Changing a minibinder against a T4 RNA ligase 1-like domain

The surface covered by the binder was a largely hydrophobic patch formed by target helices, strands and loops, with a cluster of tyrosines at one end and a few charged side chains along its edges. It belonged to a T4 RNA ligase 1-like N-terminal domain-containing protein, and the binder was a 64-residue miniprotein. All complexes here were modeled, and the binding outcomes drawn from them are predictions, not measurements.

Target sequence: MTNEERMMKYFNADDLVDKGLVTSRYYPDLGLKIYKYARKVFYNNLWHLSPRLLECRGIVVGNEGNVVAWPFTKVFNLGENSTNLPDNKLVTAVEKKNGFLGVVSSHKGELLFSTTGSLDSPYCNLAKETIREQCGNLDLIKKVMGNENMTFMFEICHPSDPHIVQEDHGAYLIGCRYNDSGIMLPEAALDGIAKYLGAKRPHTVREIPFSYAKELAAETRGEGYMIRKPYYPYDLQLKIKSPYYLARKAVMRGKAWKIWDDDIFKRVDEEFYGMVNFIRNNYAEDVWNCLLEQERREILDYYFHNENYMQ

Starting binder sequence: LKEEYLKIMSKFLEIRMQYILAKHSGEEYIELDDGRTYTKEEMKELYKEYKKLVEEYKKEVEKE

Structure prediction before any mutation:
């Protein structure tokens, strides 16, 4: 097989750092630099300024610019940045687990654990711990990663880092990428690797029309779906958030006054109006404003566990 | 572009990775996504077959 070298054996975004479009952090003891796009790129929709911005989501380079870790290229939510697909286009839909991205690569014969912005944060340690607790055969995978020059991507779900939707504790293998070419492995290969590792895998629905993927996302009580090309090169195309996730997020992380503003009913799917009304009927706005996110989560979990009874 | 090339390349990537893992793990049998179980020798032959198919289809695609 010819190497589909996408001219990505080396990566440099220092010019974008100089322009304030990318931040970087250098780790002198490792000889590694990690790039992350600046917040203003996202909020001001500046993606058109360079295609390299989409790669600046935790890409790690060595001193000579060689790629050491190449996590997912940035993709957008459906409808964000004019993102869409034709309804009849075939896709693979992968359940989106509600955790954080843990990245594993090989550097100088050792495993490197990273996130989208750091090589040494508490989230890096949490990813490392979760992967080590769940996965066996890490010595085998370390050897394979080094020989093949690969990056493994996991969604990390841990009780100490709770999110909008509850997930089983563990590490979900969600991607493997060749650093020399950027080629992504298929879901079938991920299933095989996860079997060797003992890693979890998200549910996948392969080779379906995009219209059906949208129906799956509309009906799930998970975060939503990642949408991939169904065949080589398997690129991520977009993500779809579920109405359930969006409804929970609106009341868990939104400003409390917005729940008591009737415009909330324009932002939340009508299936979840009962959730909004439950909050408004059982709590005062100022009480809700003082709740911790975990307390709000517990109240919503109670509501949804009892929702048929609550009607 | 020929959709068969994309499908053959897709299967090749699975086969190659499973063959590499089997080679390093010492396991005698490998299950692929088709639900069938293969010996390492069967996997080696399958890898050779798909590698050749990928090379042939790539030449056809590049002629465009």
């Amino acid at each position: 097989m010819t190497n589909e070298e996408r001219m990505m054996k080396y990566f440099n975004a220092d010019d974008l750092v100089d322009k304030g479009l990318v931040t970087s952090r250098y780790y002198p003891d490792l000889g590694l630099k990690i790039y992350k796009y600046a917040r203003k790129v996202f909020y001001n929709n500046l993606w058109h300024l360079s295609p390299r911005l989409l790669e600046c989501r935790g890409i790690v380079v060595g001193n000579e610019g060689n790629v050491v870790a190449w996590p997912f290229t940035k993709v957008f939510n459906l409808g964000e940045n004019s993102t869409n697909l034709p309804d009849n286009k075939l896709v693979t839909a992968v359940e989106k687990k509600n955790g954080f991205l843990g990245v594993v690569s090989s550097h100088k014969g050792e495993l490197l654990f990273s996130t989208t912005g750091s090589l040494d944060s508490p989230y890096c340690n949490l990813a490392k711990e979760t992967i080590r607790e769940q996965c066996g055969n890490l010595d085998l995978i370390k050897k394979v990663m080094g020989n093949e020059n690969m990056t493994f991507m996991f969604e990390i779900c841990h009780p100490s880092d709770p999110h909008i939707v509850q997930e089983d504790h563990g590490a979900y293998l969600i991607g493997c990428r060749y650093n020399d070419s950027g080629i992504m492995l298929p879901e079938a290969a991920l299933d095989g690797i996860a079997k060797y590792l003992g890693a979890k895998r998200p549910h996948t629905v392969r080779e379906i029309p995009f219209s059906y993927a949208k129906e799956l996302a509309a009906e799930t009580r998970g975060e939503g779906y990642m949408i991939r090309k169904p065949y080589y090169p398997y690129d991520l195309q977009l993500k779809i958030k579920s109405p359930y996730y969006l409804a929970r997020k609106a009341v868990m992380r939104g400003k409390a006054w917005k729940i008591w503003d009737d415009d909330i009913f324009k932002r939340v799917d009508e299936e979840f109006y009962g959730m909004v009304n439950f909050i408004r009927n059982n709590y005062a706005e100022d009480v809700w404003n003082c709740l911790l996110e975990q307390e709000r989560r517990e109240i919503l979990d109670y509501y949804f566990h009892n929702e048929n009874y609550m009607q | 572009l020929k959709e068969e090339y994309l499908k053959i390349m897709s299967k090749f990537l699975e086969i190659r990775m499973q063959y590499i893992l089997a080679k390093h793990s010492g396991e005698e049998y490998i299950e692929l996504d088709d639900g069938r179980t293969y010996t390492k020798e069967e996997m080696k032959e399958l890898y050779k077959e798909y590698k050749k198919l990928v090379e042939e289809y790539k030449k056809e695609v590049e002629k465009e």

The binder laid its first helix along the patch. Near its N-terminus, L6, K7, M9 and S10 met the target's Y231, Y232 and Y234. In the middle, binder L13, M17, I20 and L21 covered hydrophobic target residues including I183, L185, M150, V144 and I193, while binder R16 reached target E148 and Y178. At the far end, binder H24 lay against target L140 and K143, and binder S25 and E27 against target Y196. Every change below was made in the binder.

1. The R16→Y mutant was predicted to bind far worse than the starting design. The arginine had formed a salt bridge with target E148 and a hydrogen bond to target Y178; with tyrosine, the binder could not be placed reliably. A neutral, rigid ring probably made a poor substitute for a flexible, positively charged side chain beside the glutamate. The starting design was kept.

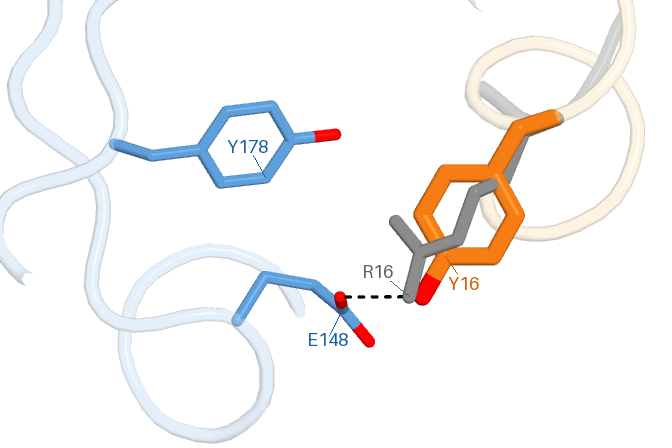
R16→Y beside target E148 and Y178, with the old side chain in gray, the new one in orange and the target's residues in blue. Here and below, any dashes link polar atoms that lie close in one sampled model; some don't hold up in repeat predictions, and the text doesn't count them.

2. Y5→N/E14→W was far inferior to the starting design by the score. Binder Y5 had made no consistent contact, whereas binder E14 had rested on target A188. The mutant gave no dependable complex to inspect. Tryptophan may have been too bulky there, or asparagine, a poor helix former, may have weakened the first helix, but the two effects could not be separated. Both changes were dropped.

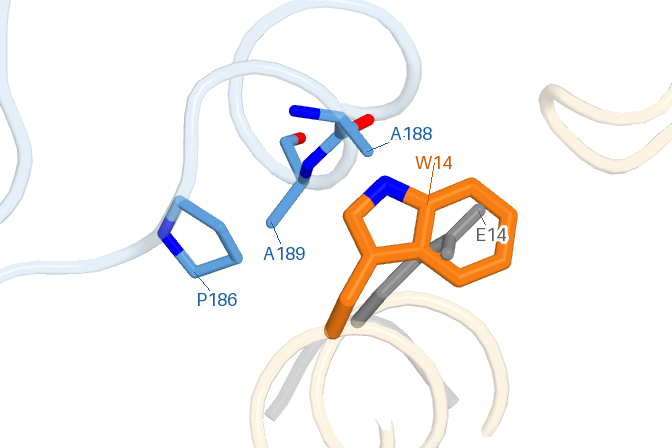
E14→W near target P186, A188 and A189, with the mutant laid onto the earlier design's pose.

3. With L6→E, the binder was predicted to bind better than the starting design. Glutamate lay against target Y232 just as leucine had, and neighboring binder Y5 now touched that ring too. The position evidently did not need a hydrophobic side chain: glutamate can offer its methylenes to a ring while leaving its charge in water. The added Y5 contact may have contributed to the gain. This mutant became the best design so far.

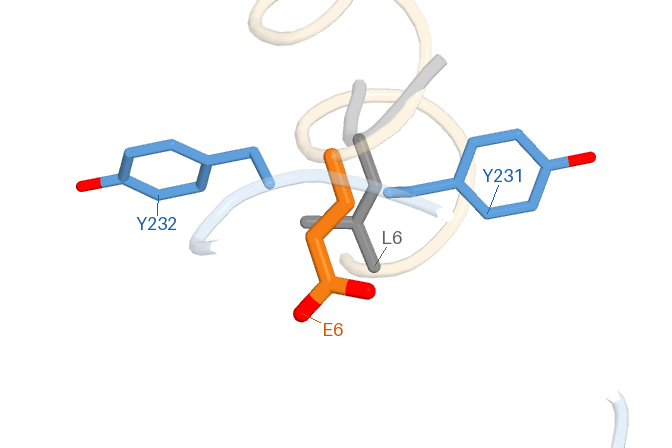
L6→E beside target Y231 and Y232.

4. R16→L was predicted to bind far worse than the best design so far. No trustworthy binding mode remained in place of the arginine's links to target E148 and Y178. Leucine suits a helix and is smaller than tyrosine, so the lost positive charge seemed a likelier explanation than crowding. Arginine stayed.

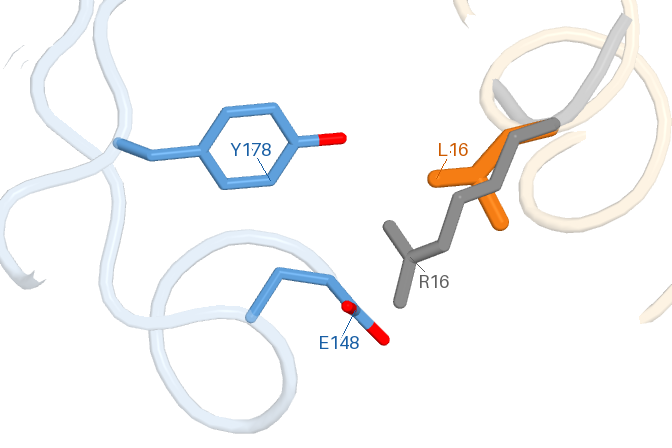
R16→L beside target E148 and Y178.

5. By the score, E14→Y/S25→A was superior to the best design so far. Binder Y14 covered target A188 and A189, where glutamate had reached only A188, and binder A25 kept the serine's contact with target Y196. Binder H24 also picked up target V144, and binder E27 gained a hydrogen bond to Y196, although binder D33 lost its packing against target A188 and its salt bridge with target R206. A flat ring suits a surface of small alanines, and alanine favors a helix more than serine does, so either change could have helped. Both were carried forward.

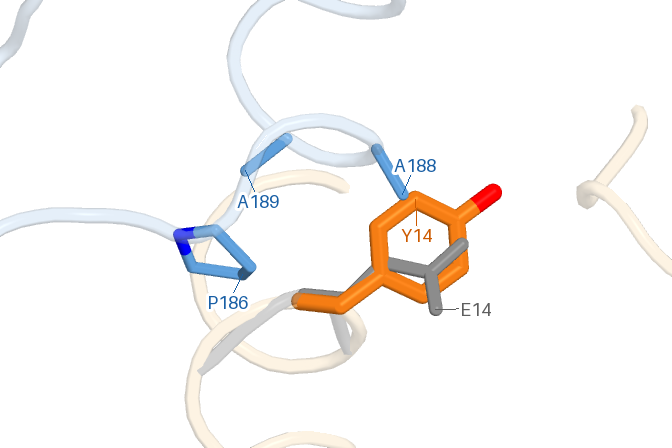
E14→Y near target P186, A188 and A189.

6. The M17→F/H24→Y mutant was predicted to bind worse than the best design so far. Binder F17 still met target M150, L185 and I193, but exchanged A189 for V144. Binder Y24 retained the histidine's contacts with target L140 and V144 and its hydrogen bond to N147, lying closer against N147 while leaving K143. Binder S10 gained a backbone hydrogen bond to target Y234, but binder L13 came off target I183 and P186, and binder I20 off V144. The larger rings, singly or together, may have disturbed the seating of the helix. Neither was kept.

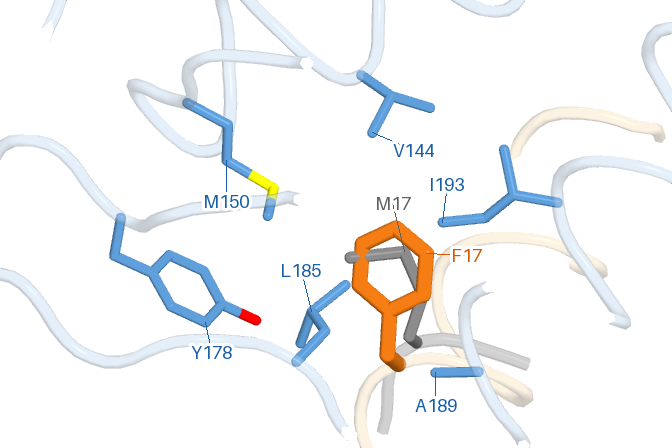
M17→F among target V144, M150, Y178, L185, A189 and I193.

7. S10→A/L21→A proved far inferior by the score to the best design so far. Binder S10 had hydrogen-bonded to the backbone of target Y232 and to Y234, and binder L21 had nestled against target I193 and Y196. With two alanines, the binder's position became uncertain. One change removed a hydroxyl and the other a substantial hydrophobic contact, and either loss might have been enough. The pair was discarded.

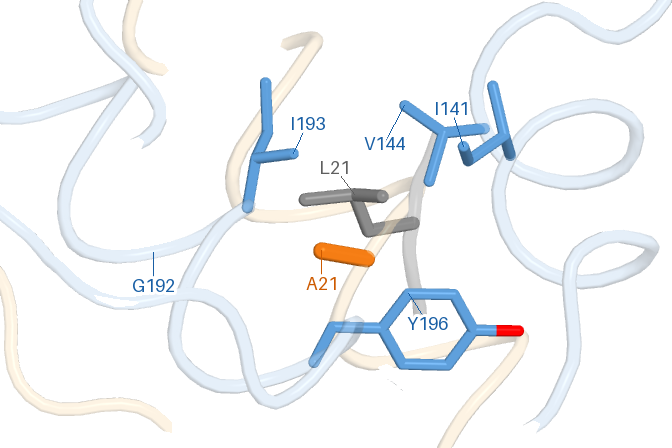
L21→A near target I141, V144, G192, I193 and Y196.

8. For Y14→L/I20→L, the prediction was worse binding than for the best design so far. Binder L14 touched the same target alanines as tyrosine, A188 and A189, while binder L20 kept target E148 but lost the isoleucine's contact with V144. Binder D33 returned to A188, but the hydrogen bonds from binder H24 to target N147 and from binder E27 to target Y196 disappeared. Small differences in shape may have shifted the far end of the helix, though neither change could be singled out. Y14 and I20 remained.

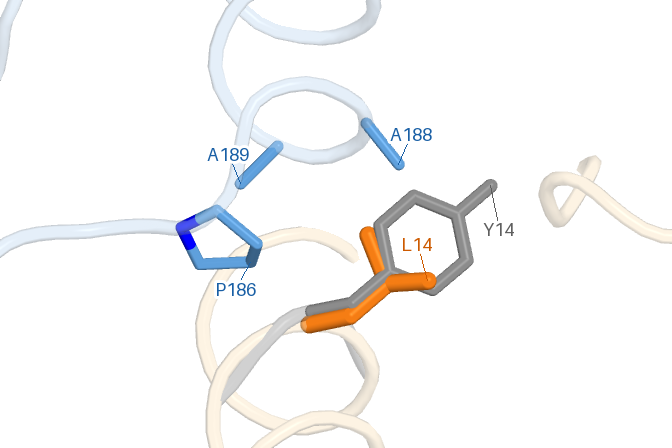
Y14→L near target P186, A188 and A189.

9. E27→L was predicted to bind about as well as the best design so far. In this binder loop, leucine still leaned on target Y196 but could not make the glutamate's hydrogen bond to it. The bond between binder H24 and target N147 also went. These peripheral hydrogen bonds apparently counted for little, or leucine's nonpolar contact made up for them. The change was not adopted.

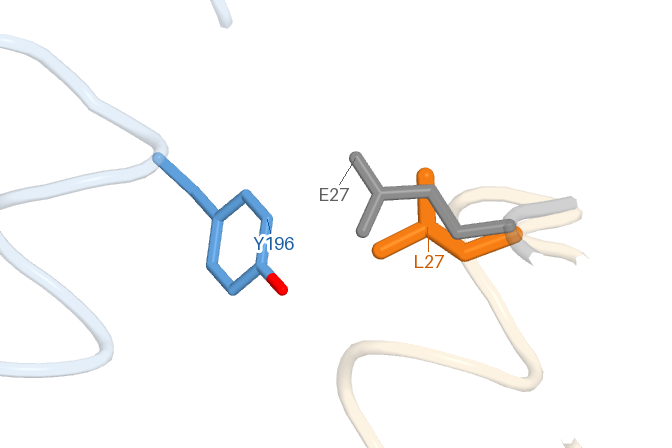
E27→L beside target Y196.

10. The score put M9→A/D33→E roughly level with the best design so far. Alanine at binder position 9 still reached target Y232, suggesting that methionine's length was unnecessary. Binder D33 had only grazed target A188, whereas the longer glutamate formed a salt bridge with target R206; meanwhile binder L13 lost target P186. The new ion pair brought no net benefit, perhaps because water competed for it or the other losses offset it. Neither change was retained.

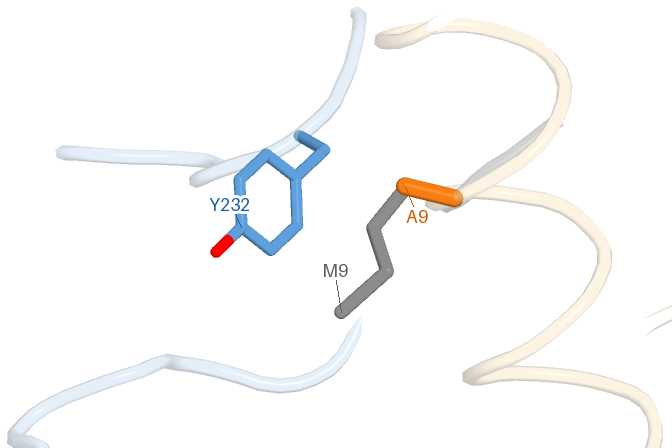
M9→A beside target Y232.

11. R16→N/I20→D was predicted to bind far worse than the best design so far. Both original side chains had met target E148, with R16 also bonding to target Y178 and I20 touching target V144, and the mutant had no well-defined placement. The pair removed a positive charge and added a negative one near the glutamate, which was probably repulsive. Since neutral replacements of R16 had already been very costly alone, the aspartate's share was unclear. Both changes were set aside.

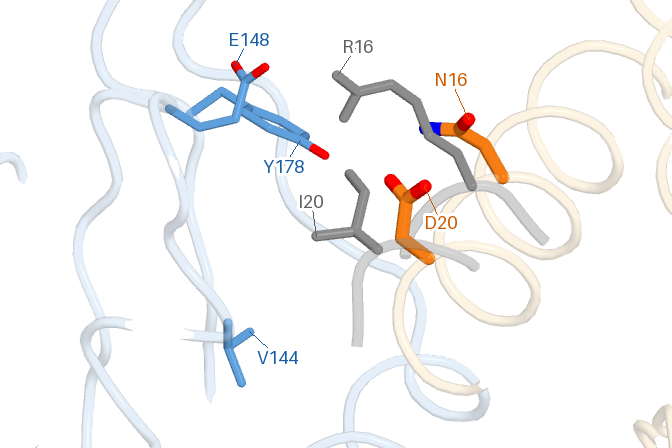
R16→N/I20→D near target V144, E148 and Y178.

12. F12→Y/I20→K came out about equal to the best design so far by the score. Neither ring at binder position 12 engaged the target consistently. Binder K20 replaced isoleucine's packing with a salt bridge to target E148 and hydrogen bonds to the backbone of target V144 and M145. Binder L21 gained target G192, and binder H24 gained target Y196 and a hydrogen bond to the K143 backbone. However, binder L13 lost target P186, and binder M17 lost target M150 and L185. Polar gains at the edge seemed to balance hydrophobic losses in the middle, and the pair was not kept.

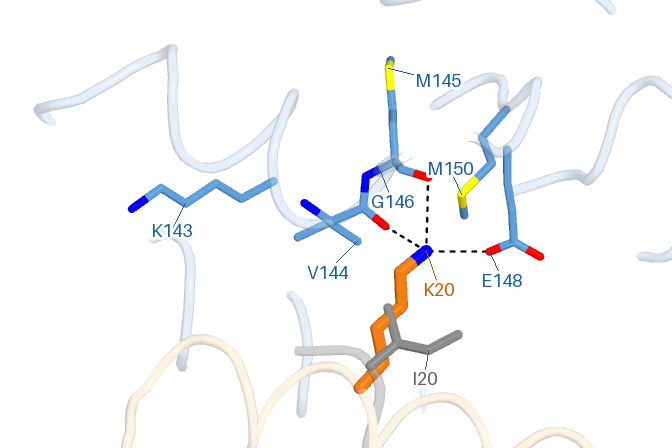
I20→K near target K143, V144, M145, G146, E148 and M150.

13. With R16→K, predicted binding was essentially unchanged from the best design so far. Lysine only brushed target E148 and Y178, without the arginine's salt bridge or hydrogen bond, and binder H24 traded target L140 for N147. Set against the tyrosine and leucine mutants, this suggested that a long, positively charged side chain mattered more here than the exact bonds it made. R16 was retained.

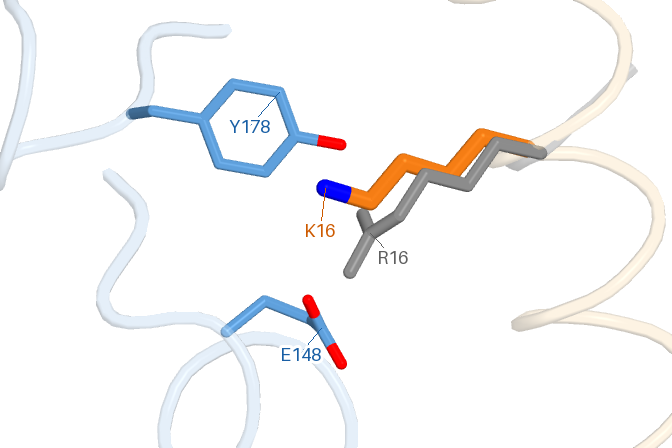
R16→K beside target E148 and Y178.

14. Y5→W was neither superior nor inferior by the score to the best design so far. Binder Y5 had by now only a marginal contact with target Y232, and the larger tryptophan lay properly against it. Extra aromatic contact at this end of the helix apparently added little, so tyrosine stayed.

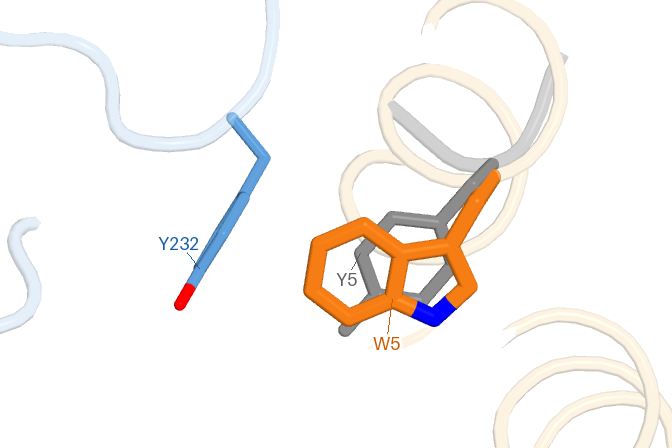
Y5→W beside target Y232.

15. The Q18→M/E31→K mutant was predicted to bind better than the best design so far. Binder Q18 had skimmed target A188, A189 and G192, while methionine settled onto G192, where the absence of a side chain leaves room for a nonpolar partner. Position 31, on a binder strand, had no persistent target contact with either residue, and binder L13 lost target P186. The methionine offered the more visible explanation, but a longer-range effect of the charge reversal could not be excluded. Both changes were kept.

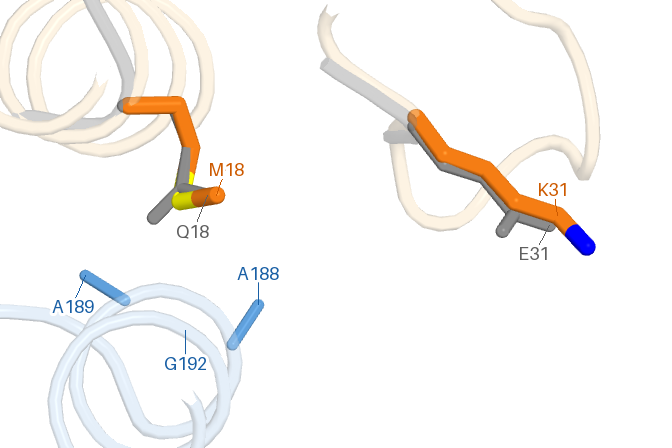
Q18→M/E31→K, with target A188, A189 and G192.

The best design overall carried L6→E/E14→Y/Q18→M/S25→A/E31→K. It was predicted to bind far better than the starting design, with a confidently modeled interface.

Final binder sequence: LKEEYEKIMSKFLYIRMMYILAKHAGEEYIKLDDGRTYTKEEMKELYKEYKKLVEEYKKEVEKE

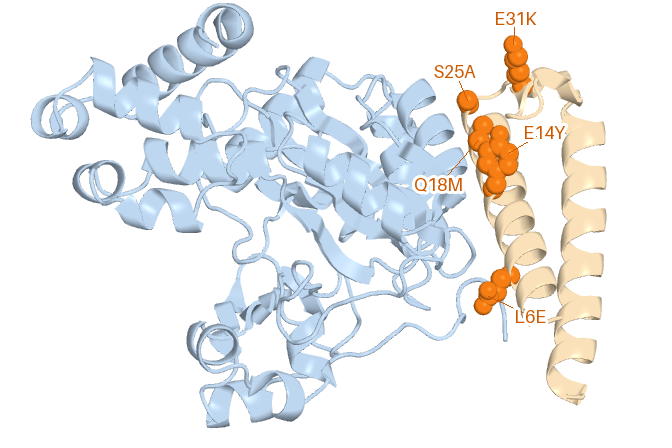
The whole final complex, with the target in pale blue, the binder in pale orange and the side chains that differ from the start as orange spheres.

The predictions favored a helix with a hydrophobic face and a positive side chain beside target E148. That charge, arginine or lysine at binder position 16, was the clearest requirement. Binder L13, M17, I20 and L21 carried the hydrophobic center, from target I183 across M150, L185, V144 and I193 to Y196, although position 20 also accepted lysine. Binder S10 supplied hydrogen bonds at target Y232 and Y234. Changes made in pairs favored tyrosine at binder position 14 over target A188 and A189, methionine at 18 over G192, and alanine at 25 beside Y196. Glutamate was preferred to leucine at binder position 6, while positions 5, 9, 12, 27 and 33 tolerated substitutions without a net gain.

Above all, the predictions argued against a neutral residue at binder position 16. With less certainty about the individual culprit, they also disfavored aspartate or leucine at 20, tryptophan or leucine at 14, asparagine at 5, larger rings at 17 and 24, and trimming S10 and L21 to alanine.